Researcher: The target is 3-oxoacyl-[acyl-carrier protein] reductase from Actinomycetes.

Target sequence: MSWRPCRWRRWRVDLSTADGAAQVVDEAVSRVGGIDVLVNNVGFVHPRPAGFASVTDDDWLATFNLDLMSAVRTTRAALPALLERAGSIVTVCSVNATLPDPLVVDYSAAKAACLSFFKSLSKELGPQGIRVNTVSPGPVATDLWLGTGGVAETVAGAGGDAGAVADSVAAGAATGRFTQPAEVGALIAFLASPLVGNLTGADIILDGGMTPTI

Starting minibinder: DDLDELRKAEDEDGNIVTYAPDHPVVQILRGLKPLVDAIDLDVVAVQDPDASPTSDPNDISQYILAR

Backbone model:
């Protein structure tokens, strides 16, 4: 008789600190016995419609602490367990890492740093059997973009039409639409899969063709 | 489509939490499910409840997967 009523677990942990990252890894290893795949998908964007000059040092530090250092801390904490199983790492970056957007100058910079770090890490860990890859989504259909207080509302401004902003962004993609979260999950599953064991150090853009360069 | 299965999570206290079908964590897990099923992974999603008030903190997750 099965006594496991749920397919997955949800834990709430502060990932902006070293203690939070260490706590979640220690608890996961204790509960499940190890780590085969680490997915870093923590990130948040603050639109900066007043431009670069309005972005304070504290804003910059907060952005880097969340959008870069949370992934760094979690990965560092998970590394011993990943080494034991020759696991893999998939990190969600952003098209803004290589297609910077002045609206989100600090976020773009943090995601560029993230892309660079995980590329470097793929070279260090490849000899130890760990694959390290990134996904760089364009706009994803979530409350971060489309919800109250989200990016579309912020760009539209008071009295503006957030729906028109969202439509304009979608039109910038060759497919004419936002990426869905399930599509991000499917690509992560492919990258983490052992089916393509020589795939490491890659960044895969998932943006409906919005990025115009190869 | 095992969406009804994916909507239910066990929290850190052993309680059952039920999510809307369109919740981003549920949809990410829907995409992950072929891998999870193929090699029988356990999944822990870690959410930061102190995320910015301009976004749904449940959009922000690390995932730890283990056989």
């Amino acid at each position: 008789m099965s006594w496991r009523p749920c397919r997955w677990r949800r834990w709430r942990v502060d990932l902006s600190t070293a203690d939070g990252a260490a706590q979640v890894v220690d608890e996961a290893v204790s509960r499940v016995g190890g780590i085969d795949v680490l997915v870093n998908n923590v990130g948040f964007v603050h639109p900066r419609p007043a431009g670069f000059a309005s972005v304070t040092d504290d804003d910059w530090l907060a952005t880097f602490n969340l959008d870069l250092m949370s992934a760094v801390r979690t990965t560092r904490a998970a590394l011993p367990a990943l080494l034991e199983r020759a696991g893999s790492i998939v990190t969600v970056c952003s098209v803004n890492a290589t297609l910077p957007d002045p609206l989100v100058v600090d976020y773009s910079a943090a995601k560029a740093a993230c892309l660079s770090f995980f590329k470097s890490l793929s070279k260090e860990l490849g000899p130890q059997g760990i694959r390290v890859n990134t996904v760089s989504p364009g706009p994803v259909a979530t409350d971060l973009w489309l919800g109250t207080g989200g990016v579309a509302e912020t760009v539209a401004g008071a009295g503006g039409d957030a729906g028109a902003v969202a439509d304009s962004v979608a039109a910038g993609a060759a497919t004419g639409r936002f990426t869905q979260p399930a599509e991000v999950g499917a690509l992560i599953a492919f990258l983490a899969s052992p089916l393509v064991g020589n795939l490491t150090g890659a960044d895969i853009i998932l943006d409906g063709g919005m990025t115009p360069t190869i | 489509d095992d969406l009804d299965e994916l909507r239910k999570a066990e929290d850190e206290d052993g309680n059952i939490v039920t999510y809307a079908p369109d919740h981003p964590v549920v949809q990410i897990l829907r995409g992950l499910k072929p891998l999870v099923d193929a090699i029988d992974l356990d999944v822990v999603a870690v959410q930061d409840p102190d995320a910015s008030p301009t976004s749904d903190p449940n959009d922000i997750s690390q995932y730890i997967l283990a056989r």

Modeller: All structures and binding outcomes here are computed predictions rather than measurements.

Researcher: The first candidate carries binder swaps D48E and Y63V. Loop residue D48 hydrogen-bonds to target L15's backbone, near the like-charged D14, while Y63 pairs with the target strand at V39. Does it hold on as well as the start, our reference?

Modeller: No, it is predicted to hold less well. The binder shifts, with V63 now grazing target W8 and R9, and E48 target N41 through G43. Binder V43 loses its pairing with target R9, which may contribute.

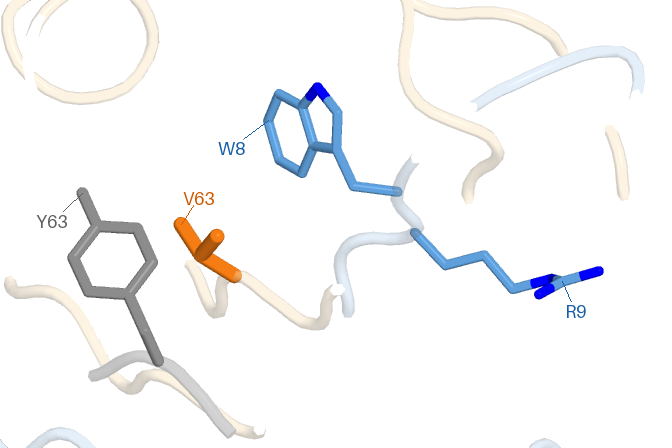
Y63V near target W8 and R9, with the old binder overlaid on the new pose (old side chain gray, new orange, target residues blue). In every panel, a dashed line is a polar contact in that particular model; the text counts only contacts that most of the models share.

Researcher: How does Q27E with V44T compare? Helix residue Q27 rests against target P181 and A182, and strand residue V44 against target R9 and W11.

Modeller: It falls far short in predicted affinity, with no reliable placement. Both swaps add polarity against largely nonpolar surfaces, so either could be responsible.

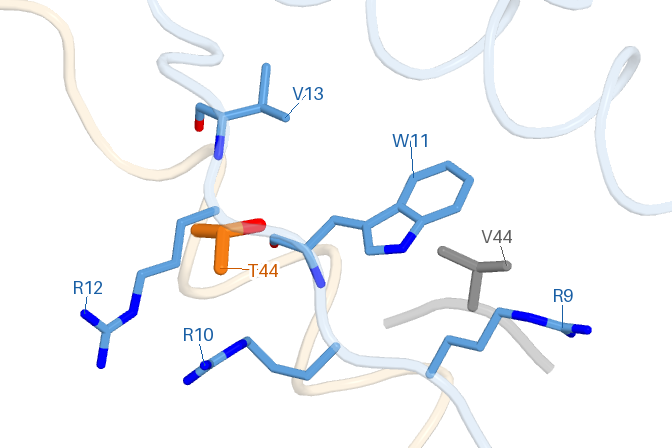
V44T overlaid on the reference pose, near target R9 and W11.

Researcher: Where does V46A with S55D rank? V46 nestles among target V13, L15 and V24, while loop residue S55 makes no lasting contact.

Modeller: Far below the reference in predicted binding, without a convincing pose. Alanine probably underfills that hydrophobic patch, though the added charge could also matter.

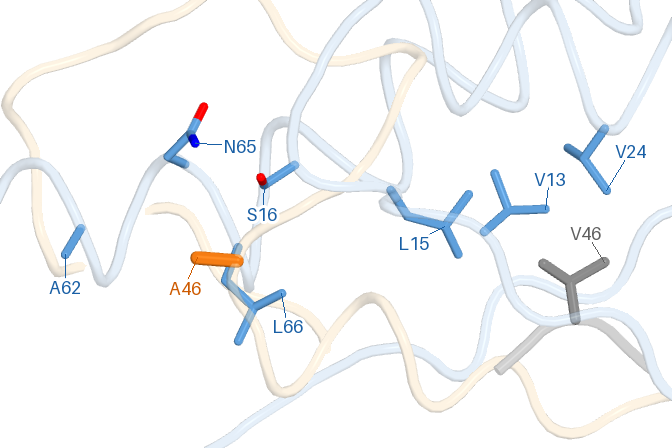
V46A overlaid on the reference pose, near target V13, L15 and V24.

Researcher: E10 touches target C6 and pairs with the backbone of W8 and R10. Helix residue D37 forms a salt bridge with target R7. What do E10K and D37W do?

Modeller: Decline, and the predicted drop is large, leaving the pose uncertain. Removing two acids and adding a lysine plausibly suits this arginine-rich target segment poorly.

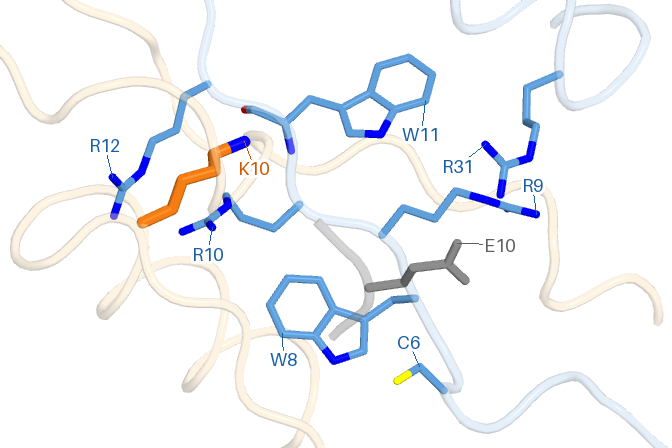
E10K overlaid on the reference pose, near target C6, W8 and R10.

Researcher: Which way would L41H with V44E move binding? Loop residue L41 only brushes target R7 and D36, and V44 lies against target R9 and W11.

Modeller: Sharply downward in the prediction, with no settled pose. Like threonine, glutamate may be a poor partner for the tryptophan ring, but neither swap at 44 appears alone.

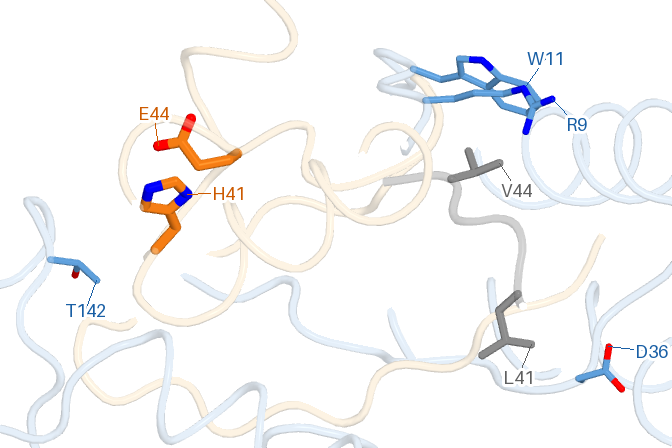
V44E and L41H overlaid on the reference pose, with target R9, W11 and D36.

Researcher: Any penalty from E12R with D42T? Loop residue E12 leans on target W11. Strand residue D42 touches target V32 and forms a salt bridge with R4.

Modeller: Yes, a large predicted penalty, and no dependable pose. Arginine at 12 might be repelled by target R10 and R12, while threonine cannot keep the salt bridge.

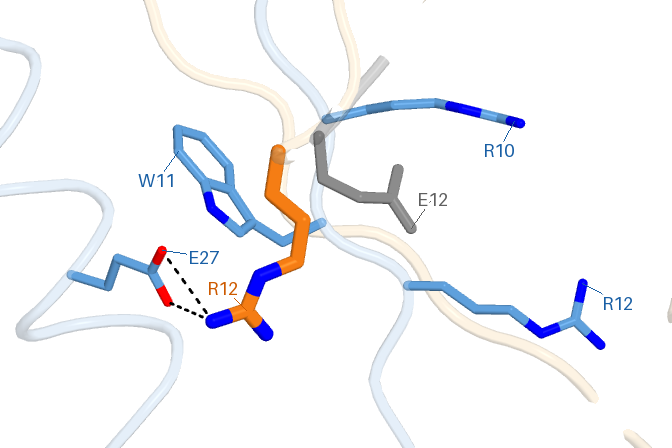
E12R near target R10, W11 and R12.

Researcher: K8 makes a backbone hydrogen bond to target W8. V43 sits against that tryptophan and pairs with target R9. Does K8I with V43N hold on as well?

Modeller: No, it is predicted to hold far less well and has no clear placement. Asparagine is less suited than valine to covering an aromatic ring or forming a strand, which may explain it.

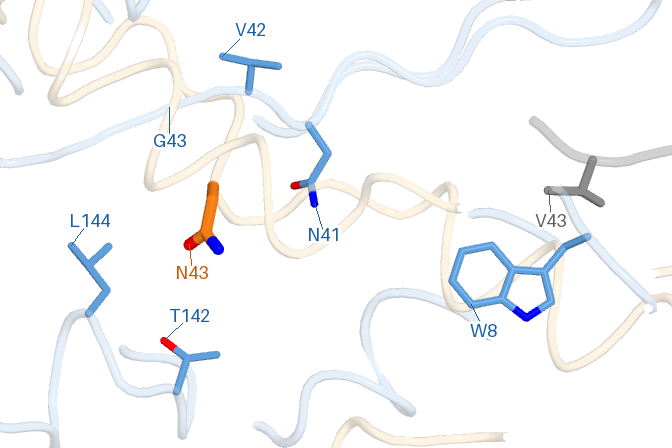
V43N overlaid on the reference pose, with target W8 and N41.

Researcher: How does E10K compare when paired with P49A? E10 runs alongside target W8 and R10, and loop residue P49 skims target R12 and V13.

Modeller: It falls well short in predicted affinity, again without a trustworthy pose. The recurrence casts suspicion on lysine at 10, although alanine could also loosen the loop.

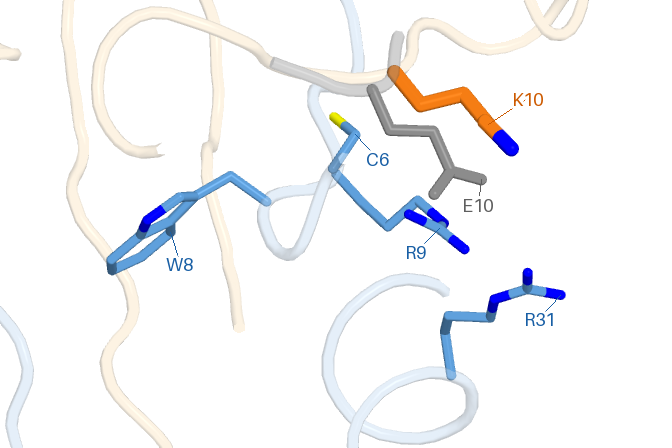
E10K near target C6, W8 and R9.

Researcher: Where would you rank S52A with L65Y? Loop residue S52 touches target F44. L65 pairs with the backbone of target D36 and V37 and rests on V37.

Modeller: Far below the reference in modelled binding, with the placement unresolved. Tyrosine may be too bulky for this strand junction, but the serine's loss could contribute.

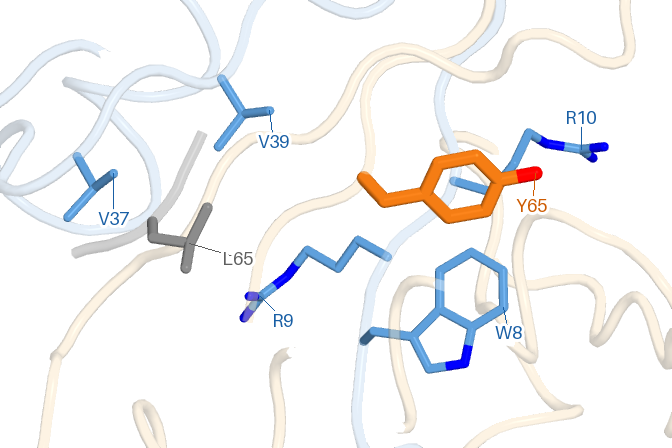
L65Y overlaid on the reference pose, near target V37 and V39.

Researcher: A verdict on V46N with S55D? Again, V46 contacts target V13, L15 and V24, and S55 has no regular partner.

Modeller: Decline, a steep one in the prediction, with no credible pose. A polar amide seems ill-suited to that patch, yet S55D accompanies both V46A and V46N and could account for both results.

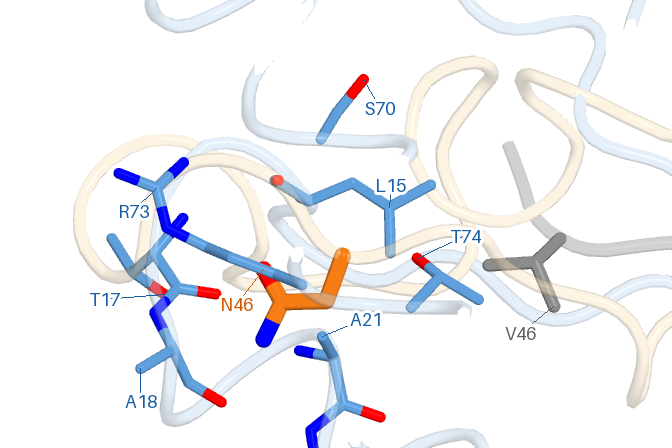
V46N overlaid on the reference pose, with target L15, A21 and T74.

Researcher: In what direction do K8R and D48P move binding? K8 bonds through the backbone to target W8, and D48 bonds to target L15's backbone, close to D14.

Modeller: Upward, the prediction says, so this becomes the reference. R8 keeps the backbone bond, while P48 lightly touches target R12 and V13. Binder V17 now meets target R10, and binder D59 hydrogen-bonds to target N41. Proline may help by stiffening the loop and removing the repulsion with D14, though arginine could share the credit.

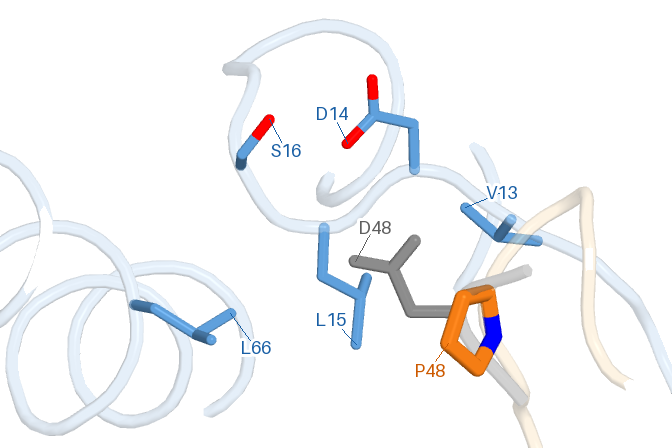
D48P near target V13, D14 and L15.

Researcher: Any penalty from adding E10Y and P49N? E10 still touches target C6 and pairs with W8 and R10, while P49 now rests on target V13 and D14.

Modeller: Yes, a heavy predicted penalty. Y10 preserves its contacts, and N49 touches target V13 and bonds to its backbone. Binder E12 loses a backbone bond to target R31, but the contacts hardly explain so large a drop.

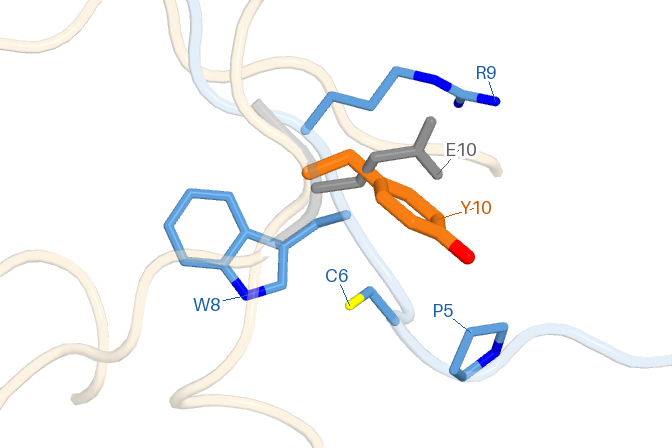
E10Y near target C6, W8 and R9.

Researcher: Y19 lies against target W8 and hydrogen-bonds to R10. Helix residue L35 contacts target A189, A192 and S193. Does Y19V with L35M hold on as well?

Modeller: No, its predicted hold is much weaker, and its pose is doubtful. Valine lacks tyrosine's ring and hydroxyl, and flexible methionine may fit the target helix less snugly.

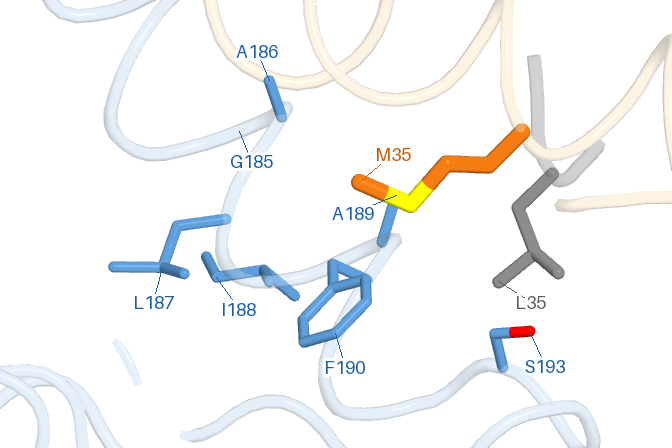
L35M overlaid on the reference pose, near target A189 and S193.

Researcher: How does D42R with A45V compare? D42 touches target V32, while A45 sits against target W8 and pairs with R9 and W11.

Modeller: It outperforms the reference in predicted affinity and replaces it. R42 still touches target V32 and adds a hydrogen bond to its backbone, despite the like-charged R85 nearby. V45 keeps alanine's contacts, and its branched side chain may favor the strand and cover W8 better. Their contributions cannot be separated.

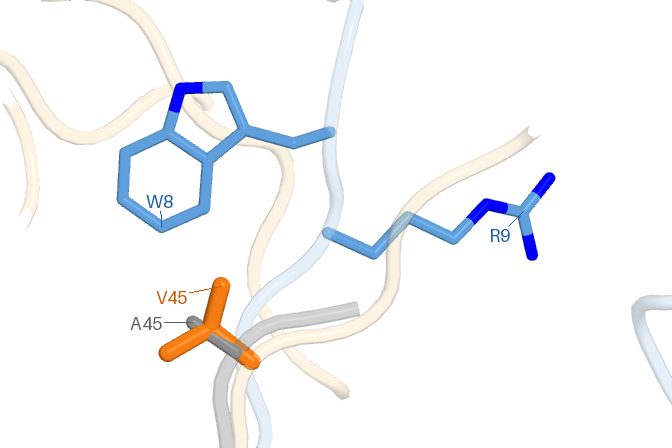
A45V beside target W8 and R9.

Researcher: How should D59Q with A66G rank? In the same binder strand, D59 hydrogen-bonds to target N41 and pairs with G43, while A66 touches target V32.

Modeller: Far below the reference in computed binding. The binder moves, leaving Q59 grazing target R12 and V13, and G66 making a backbone bond to target R7. The swaps may loosen both ends of the strand, and binder V25 also loses target W8.

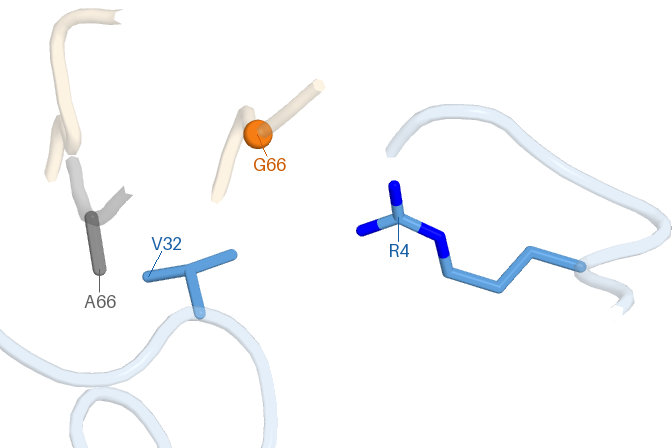
A66G with target R4 and V32, the old binder overlaid on the new pose.

Researcher: E12 now forms salt bridges with target R10 and R12 and touches W11. V46 contacts target V13, L15 and V24. The effect of E12H with V46L?

Modeller: None, as predicted binding is about the same, and the reference stays. H12 keeps target W11 and trades the salt bridges for a hydrogen bond to target E27. L46 retains target V13 and V24, suggesting that another aliphatic side chain can serve here.

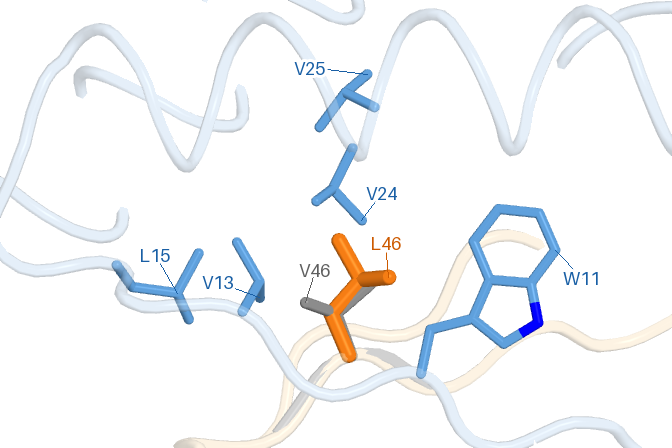
V46L near target V13, L15 and V24.

Researcher: Which way do P57W and I60V move binding? Loop residue P57 scarcely reaches target L144, and strand residue I60 lies on target V42 and F44.

Modeller: Predicted binding stays roughly put, so neither swap is kept. W57 spreads over target L144, G149 and G150 and bonds to T148's backbone. V60 keeps target V42 but exchanges F44 for L66, and binder N58 also loses F44. Gains and losses may cancel.

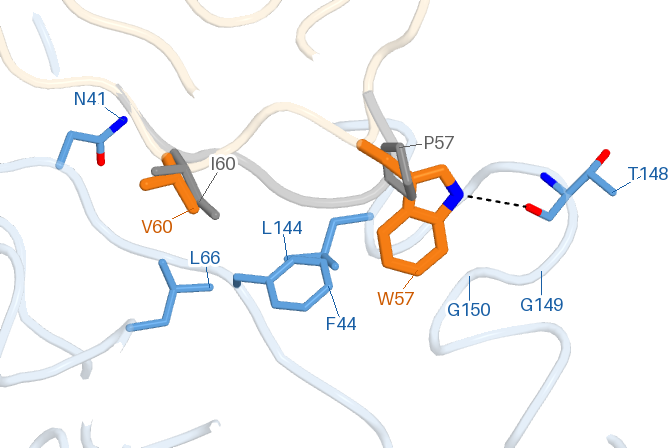
I60V and P57W with target F44, L66 and L144.

Researcher: Any penalty from V46E with A66V? V46 occupies the patch of target V13, L15 and V24, and A66 touches target V32.

Modeller: Yes, a large predicted one. E46 keeps target L15 and V24 but loses V13, while V66 touches target V32 and G34. Binder V44 also loses target W11. A charge against that hydrophobic patch is a likely cost, though V66 may contribute.

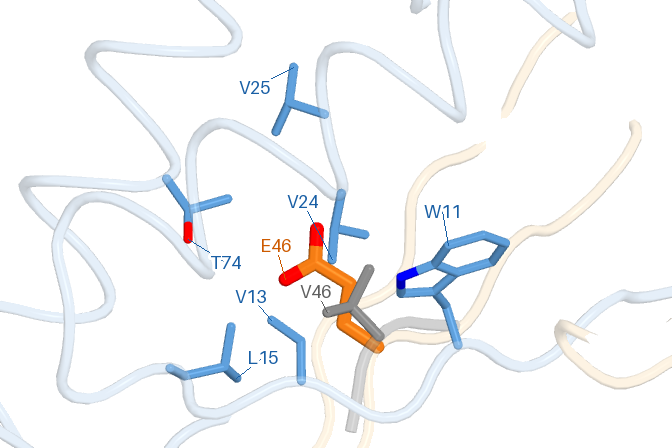
V46E near target V13, L15 and V24.

Researcher: Which design comes out best, and what does this target want?

Modeller: The best carries K8R, D48P, D42R and A45V. It is predicted to bind far better than the start, with a confidently modelled interface.

Final sequence: DDLDELRRAEDEDGNIVTYAPDHPVVQILRGLKPLVDAIDLRVVVVQPPDASPTSDPNDISQYILAR

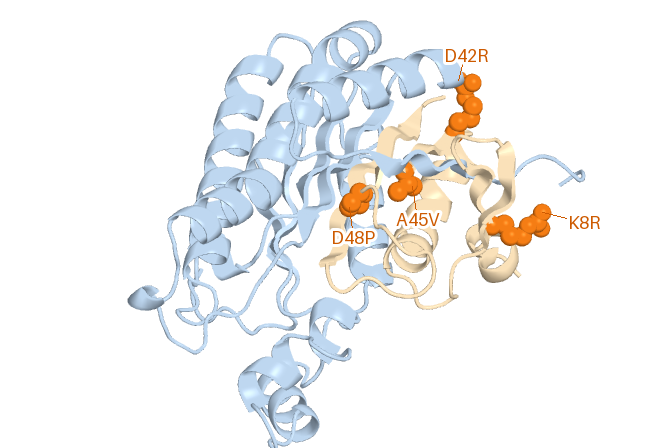
The final complex, with the target pale blue, the binder pale orange and the changed side chains as orange spheres.

The predictions favor a binder that pairs strands with the target: positions 43 to 47 along target R9 to V13, and 59 to 65 along target G43 to D36. They favor valines at binder 43 to 45 around target W8 and W11, and valine or leucine at 46. Binder Y19 adds a ring against target W8, while binder L32 and L35 cover the target helix around A189.

The favored design also keeps acids at binder 10, 12 and 37 near the target's arginines, although histidine at 12 appears tolerated. It has proline at 48 near target D14, and arginine at 42 reaching target V32's backbone.

The predictions argue against polar or charged side chains at binder 43, 44 and 46, lysine at 10, and probably tyrosine at 65 or glycine at 66. Every swap comes paired with another, so these preferences remain inferences.